# Nanobody mutants against the carrier domain of highly reducing polyketide synthase 40

The target is the carrier domain of highly reducing polyketide synthase 40 from Fusarium mangiferae.

Target sequence: DAAKIVSAAIVQKLCKALSSSERDIDVSKPLHSYGVDSLVAVELRAWFMKEVGSDVAVFDIMSGQSLEELAELAAKRS

Starting nanobody, numbered sequentially along the chain: QVQLVESGGGLVQAGGSLRLSCAASGFTYDILSIHWYRQAPGKEREWVAAIYSEGGRTHYADSVKGRFTISRDNAKNTVYLQMNSLKPEDTAVYYCNVLELLDRDVIVEYWGQGTQVTVSA

Folding the sequences together gives this model.
């Protein structure tokens, strides 16, 4: 449940950050498949702390886990 | 003095195979991941495949899944992209991209000069 809420929030954030449609986001895929680079990852880290209350590192964002896996991690750390 | 040297590109007929290499050296910190990207004329650069140091996890773009295989030879610090069942649409300059993890929040990216792959009909 918490992970699902965080997953939906990540999708919204990615669409805004990458100028992508929500329909193009498959939560089972790694963030690199959507063009997330280290610059976007820094933005996402700040967003996780501010909006989710979660201490998610750039390492975690760039480690190859899926959006769903990252959402689970972020929910655990909130 | 980080160095990335791609090789293995060339001209091949559709249905053929090529194996790209990326020899990586000179890193001070741990390598997080190694990626292949490609850029066709007039198109944006597109992510192709990745291999991560932790667990050896691999990922592929949908357009190459089942045809391309990324692998790493830790002894040689070399990453390979085995490309099978090549199509004219795979024609592009292929780039090696390495992510060095300096800190949990600090990643440095390195790019090779690229290697041309041309697939003729």
């Amino acid at each position: 449940d918490a992970a699902k809420i965080v997953s939906a929030a990540i999708v919204q954030k990615l669409c805004k950050a990458l100028s992508s449609s929500e329909r193009d986001i498959d939560v089972s895929k790694p963030l690199h498949s959507y063009g997330v680079d280290s610059l976007v990852a820094v933005e996402l880290r700040a967003w996780f702390m501010k909006e989710v209350g979660s201490d998610v590192a750039v390492f975690d964002i760039m480690s190859g886990q899926s959006l769903e896996e990252l959402a689970e991690l972020a929910a655990k750390r909130s | 003095q980080v160095q990335l040297v791609e090789s293995g590109g060339g001209l091949v007929q559709a249905g053929g195979s090529l194996r790209l290499s990326c020899a990586a050296s000179g890193f001070t910190y741990d390598i997080l991941s190694i990626h292949w990207y490609r850029q066709a004329p007039g198109k944006e650069r597109e992510w192709v495949a990745a291999i991560y140091s932790e667990g050896g996890r691999t990922h592929y773009a949908d357009s190459v899944k089942g045809r391309f295989t990324i692998s790493r030879d830790n002894a040689k610090n070399t990453v390979y992209l085995q490309m099978n069942s090549l199509k004219p649409e795979d024609t592009a300059v292929y780039y090696c991209n390495v992510l060095e993890l300096l800190d949990r929040d600090v990643i440095v990216e390195y790019w090779g000069q690229g290697t041309q792959v041309t697939v003729s009909a």

All structures and binding outcomes here are computed predictions, with no measured affinities behind them.

## 1. Leu101Met/Ile107Glu

For Leu101Met/Ile107Glu, predicted affinity is diminished versus the starting design, which remains the current lead. In the binder's CDR3, Met101 lies against target Phe59 as leucine does. Glu107 trades isoleucine's contacts with target Val58 and Met62 for a hydrogen bond to target Ser38. Losing that nonpolar packing is a plausible cost, although neither swap is tested alone.

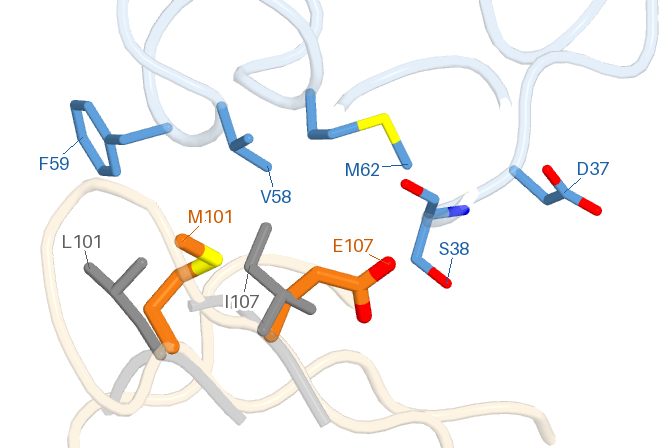
Leu101Met/Ile107Glu near target Ser38, Val58, Phe59 and Met62, with old side chains gray, new ones orange and target residues blue. Here and below, any dashes link polar atoms that lie close in one sampled model; the text follows the consensus of the predictions, so the two can differ.

## 2. Leu101Ile

Predicted binding by the Leu101Ile mutant resembles that of the current lead. Both isomers rest against target Phe59, suggesting that this aromatic ring accepts either aliphatic shape. Leucine is kept.

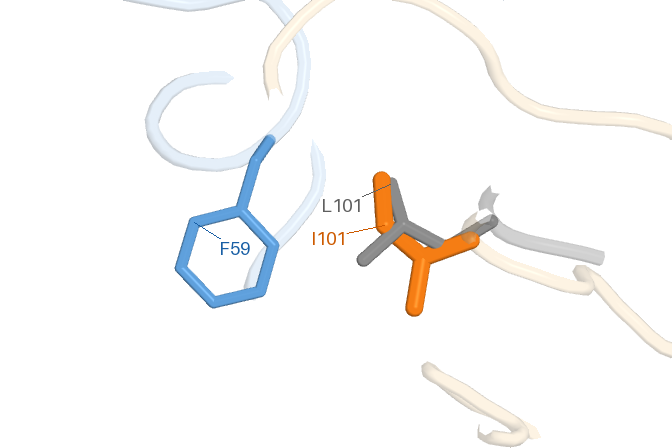
Leu101Ile beside target Phe59.

## 3. Arg104Glu

Within the binder, Arg104Glu decreases predicted affinity and is dropped. This CDR3 position keeps its backbone hydrogen bonds to target Val58 and Phe59 and its contact with Ala57. Reversing the charge removes a possible repulsion from target Arg77, but also the salt bridge to target Asp55. Pairing with the acidic surface appears to matter more.

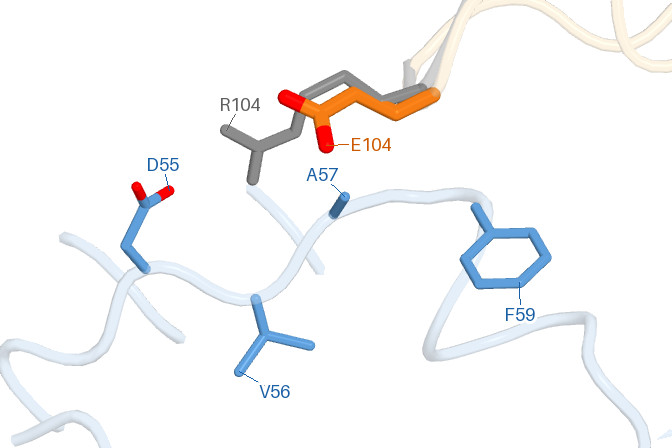
Arg104Glu with target Asp55, Ala57 and Phe59.

## 4. Tyr52His

With Tyr52His, the binder's modelled hold on the target loosens greatly, so tyrosine stays. Tyr52 in CDR2 hydrogen-bonds to target His32 and fits against His32, Ser63 and Gly64. The mutant cannot be placed reliably on the target, leaving its contacts unknown. The smaller imidazole may lack the reach to combine packing and hydrogen bonding here.

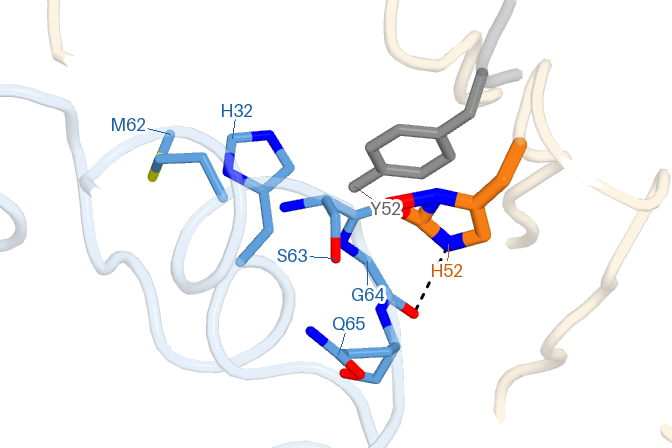
Tyr52His with target His32, Ser63 and Gly64.

## 5. Glu109His

For Glu109His, computed affinity is diminished versus the current lead, and the swap is set aside. Both residues hydrogen-bond from CDR3 to target Ser38, so the contacts do not explain the decline.

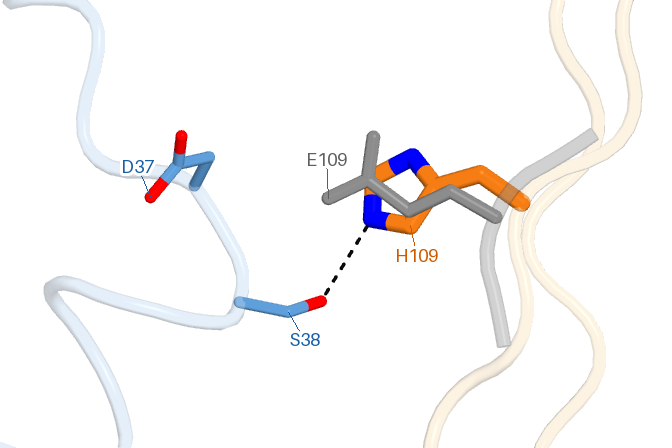
Glu109His beside target Asp37 and Ser38.

## 6. Asp105Ser

Predicted binding by the Asp105Ser mutant trails far behind that of the current lead, which is retained. Asp105 in CDR3 forms a salt bridge with target Arg45 and a hydrogen bond to the backbone of target Val58. No dependable binding geometry emerges for the mutant. Serine may be too short to link these partners.

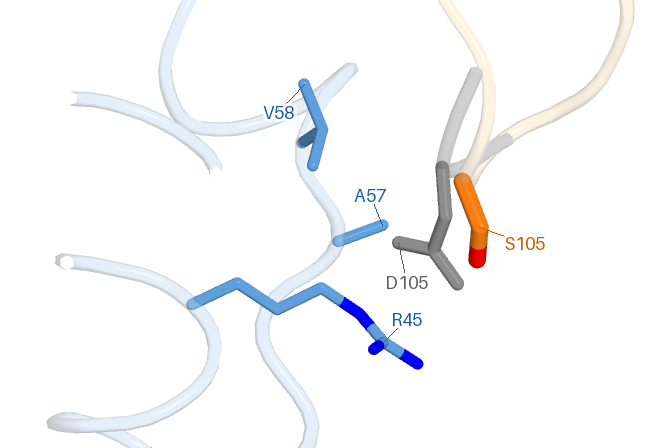
Asp105Ser with target Arg45, Ala57 and Val58.

## 7. Leu32Gly/Leu101Trp/Ile107Lys

Together, Leu32Gly/Leu101Trp/Ile107Lys sharply decrease predicted affinity and are discarded. In the current lead, Leu32 of CDR1 joins Leu101 and Ile107 of CDR3 in covering target Val58, Phe59 and Met62. The mutant's placement is uncertain. Glycine removes a side chain, tryptophan adds bulk and lysine brings charge to a hydrophobic patch, so any of them could contribute.

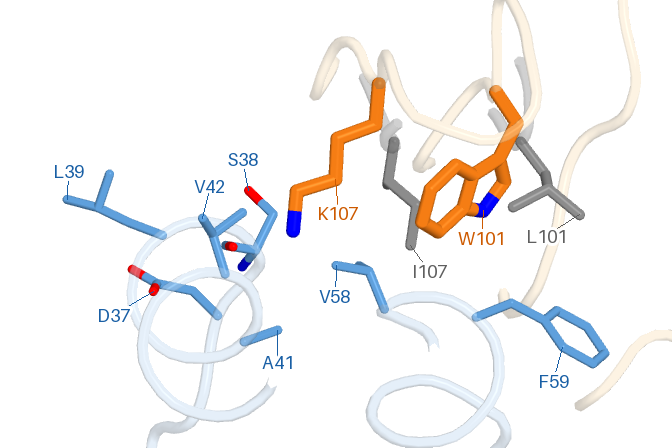
Leu101Trp/Ile107Lys near target Ser38, Val58 and Phe59, with the mutant superimposed on the earlier design's pose.

## 8. Ile107Trp

With Ile107Trp, the predicted hold on the target loosens, and isoleucine stays. The indole retains target Val58 and reaches target Ser38, Ala41 and Val42, but loses Met62. Touching a broader surface apparently does not replace the fit of a compact side chain against Val58 and Met62.

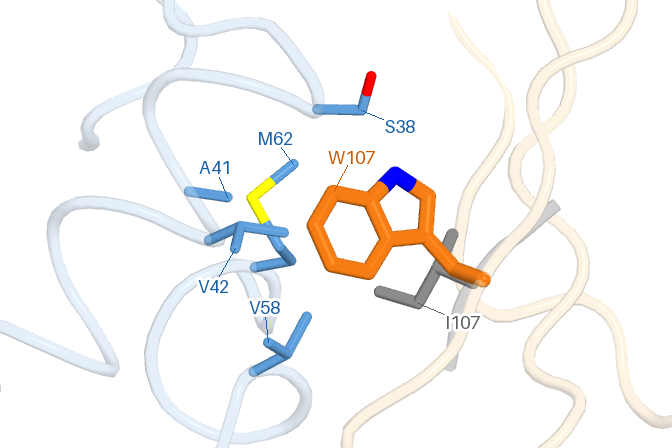
Ile107Trp among target Ser38, Ala41, Val42, Val58 and Met62.

## 9. His35Tyr/Arg57Leu/His59Arg

For His35Tyr/Arg57Leu/His59Arg, expected affinity falls below that of the current lead, and none is kept. Tyr35 in CDR1 still meets target His32, while Arg59 in CDR2 preserves the contact with target Pro30 and the hydrogen bond to the Gly64 backbone. Binder Leu57 touches target Gly64 but loses arginine's hydrogen bond there and its salt bridge to target Glu69. These polar losses may be responsible, although the swaps are not separated.

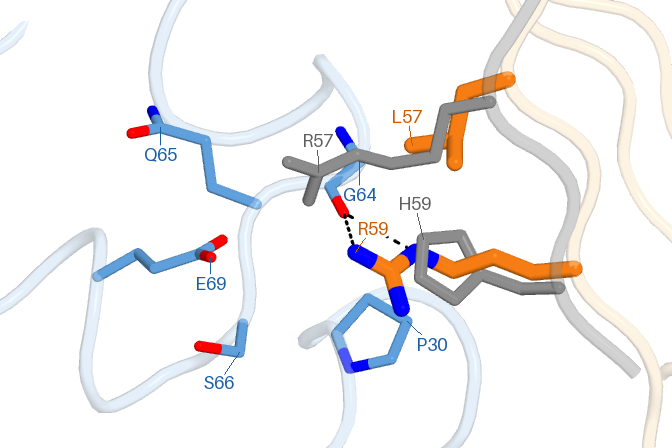
Arg57Leu/His59Arg with target Pro30, Gly64 and Glu69.

## 10. Gly55Glu/Leu99Glu

Predicted binding by the Gly55Glu/Leu99Glu mutant surpasses that of the current lead, and both swaps are carried forward. In CDR3, Leu99 only grazes target His32 and Met62, whereas Glu99 sits against His32 and hydrogen-bonds to it. A carboxylate is a good acceptor for an imidazole NH, which offers a likely explanation. Position 55 in CDR2 makes no lasting target contact before or after, but a contribution from it cannot be excluded.

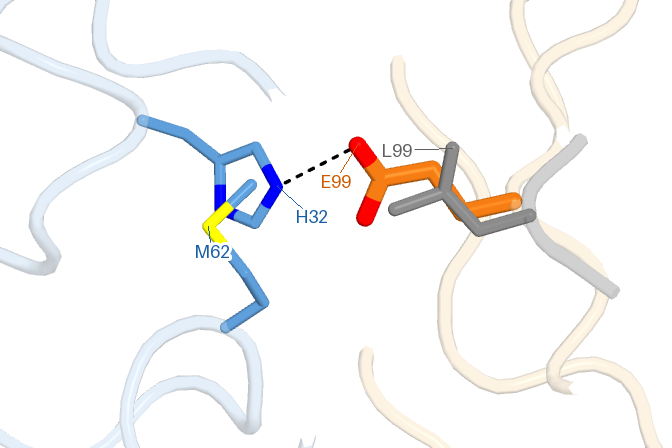
Leu99Glu with target His32 and Met62.

## 11. Glu54Val

Within the binder, Glu54Val increases predicted affinity and joins the current lead. Both side chains reach from CDR2 to target Phe59, but nonpolar valine probably suits the phenyl ring better than a carboxylate does. Nearby, binder Tyr52 gains contact with target Pro30, while binder Arg57 loses its hydrogen bond to the backbone of target Gly64.

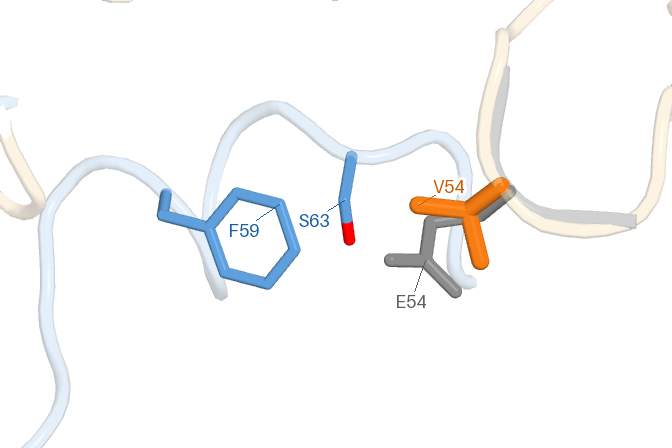
Glu54Val beside target Phe59 and Ser63.

## 12. Arg57Gln

With Arg57Gln, the computed hold on the target loosens, so arginine remains. The salt bridge from CDR2 to target Glu69 disappears, and glutamine merely brushes target Ser63, Gly64 and Gln65. The shorter, neutral side chain seems less able to engage this region.

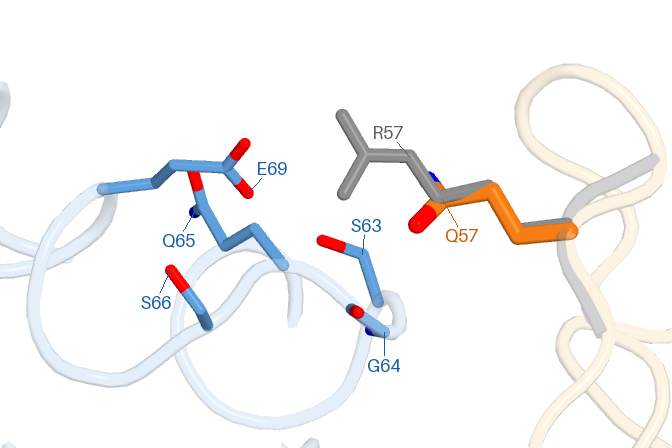
Arg57Gln with target Ser63, Gly64, Gln65 and Glu69.

## 13. Ser33Arg/Tyr52Trp

For Ser33Arg/Tyr52Trp, predicted affinity is greatly diminished, and the current lead stands. Before the swaps, Ser33 in CDR1 has only marginal contact with target His32, to which binder Tyr52 hydrogen-bonds. The mutant yields no trustworthy model of the complex. Larger side chains may crowd this histidine, but neither swap can be blamed individually.

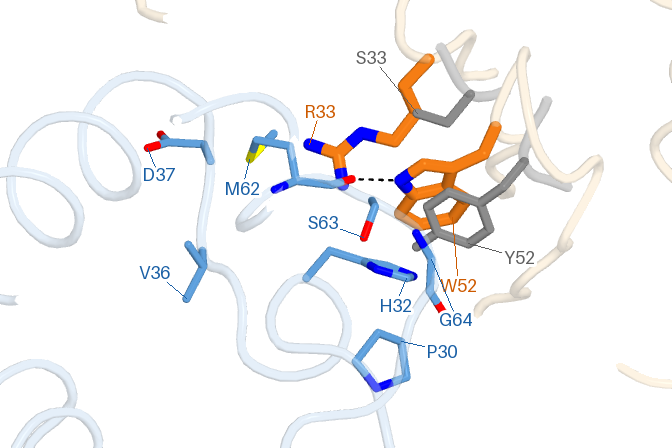
Ser33Arg/Tyr52Trp near target Pro30, His32, Ser63 and Gly64.

## 14. Thr58Ile/Asp105Asn/Glu109Pro

Modelled binding by the Thr58Ile/Asp105Asn/Glu109Pro mutant surpasses that of the current lead, and all three swaps are adopted. Binder Asn105 replaces the salt bridge to target Arg45 with a hydrogen bond, keeps the bond to the backbone of target Val58 and adds contact with Ala57. Set beside Asp105Ser, this suggests that size and hydrogen-bonding reach matter more here than charge.

Binder Pro109 gives up a hydrogen bond to the backbone of target Ser38, and position 58 in CDR2 has no stable target contact in either form. Elsewhere, binder Val54 gains contact with target Ser63 and binder Arg57 with target Gly64 and Gln65, while binder Tyr52 loses target Pro30. The improvement cannot be assigned to one swap.

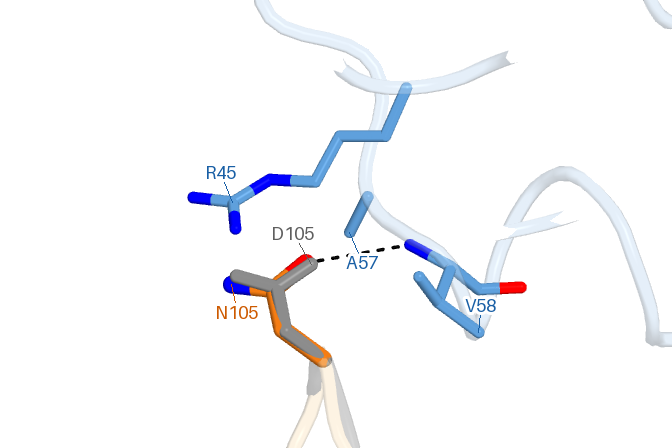
Asp105Asn with target Arg45, Ala57 and Val58.

## 15. Ile107Leu

Within the binder, Ile107Leu does not appreciably alter predicted affinity and is not adopted. Leucine meets target Ser38, Val58 and Met62 just as isoleucine does, consistent with a preference for a medium-sized aliphatic residue. Binder His35 gains a hydrogen bond to target His32, while binder Arg104 loses its packing against target Phe59.

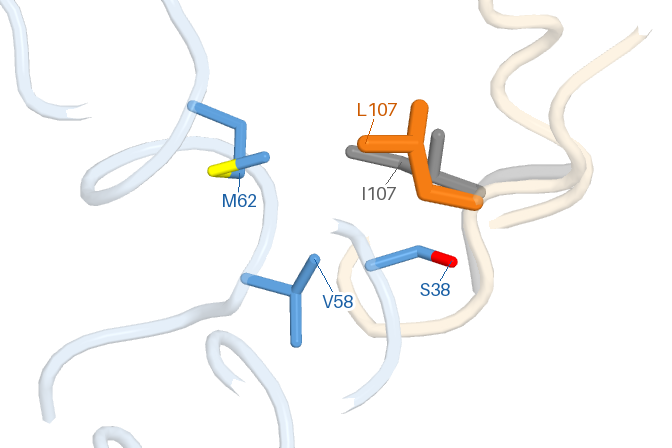
Ile107Leu with target Ser38, Val58 and Met62.

## 16. His59Leu

With His59Leu, the predicted hold on the target loosens greatly, and histidine stays. Leucine lies against target Pro30 and Gly64, but its side chain cannot hydrogen-bond to the Gly64 backbone. The large decline suggests that this CDR2 position needs a polar group as well as packing.

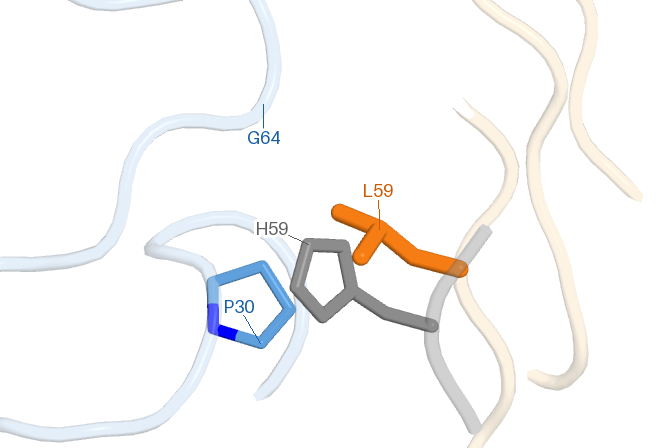
His59Leu beside target Pro30 and Gly64.

## 17. Tyr52Leu

For Tyr52Leu, computed affinity falls far below that of the current lead, and the swap is rejected. Leucine lacks the ring and hydroxyl with which tyrosine engages target His32, Ser63 and Gly64, and the mutant's orientation on the target is unresolved. Along with the histidine and tryptophan mutants, this points to a specific need for tyrosine's shape and polarity.

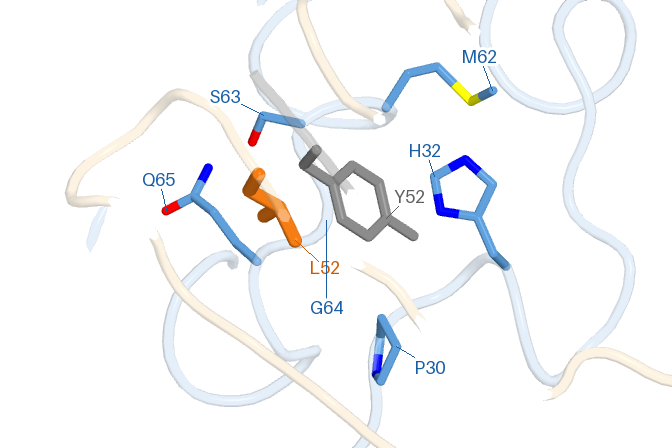
Tyr52Leu with target Pro30, His32, Ser63 and Gly64.

## The final design and what the target favors

The best design is mutant 14, which carries Glu54Val/Gly55Glu/Thr58Ile/Leu99Glu/Asp105Asn/Glu109Pro relative to the start. It is predicted to bind far better than the starting nanobody, and its interface is modelled with confidence.

Final sequence: QVQLVESGGGLVQAGGSLRLSCAASGFTYDILSIHWYRQAPGKEREWVAAIYSVEGRIHYADSVKGRFTISRDNAKNTVYLQMNSLKPEDTAVYYCNVEELLDRNVIVPYWGQGTQVTVSA

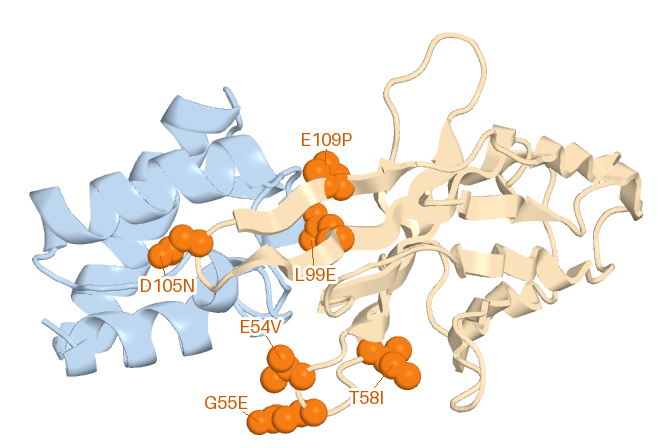
The final complex, with the target pale blue, the binder pale orange and side chains that differ from the start as orange spheres.

Around target His32 and Gly64, the predictions favor side chains that both pack and hydrogen-bond: binder Tyr52, His59 and probably Glu99. Binder His35 and framework Trp47 add packing against target His32. Over target Val58, Phe59 and Met62, the favored residues are modest in size and aliphatic: binder Leu32 and Val54, with leucine or isoleucine at 101 and 107.

The predictions also prefer arginine to the alternatives tried at binder positions 57 and 104, although their partners shift. In the final model, Arg57 hydrogen-bonds to the backbone of target Ser63 and no longer pairs with Glu69. Arg104 pairs with target Asp60 while keeping its backbone bonds to target Val58 and Phe59. At binder position 105, asparagine or aspartate can link target Arg45 and the Val58 backbone.

On the binder, the predictions argue most strongly against replacing Tyr52, making position 59 nonpolar or shortening 105 to serine. They also disfavor an acid at 104, tryptophan at 107 and, on evidence from combined swaps only, a charge at 107.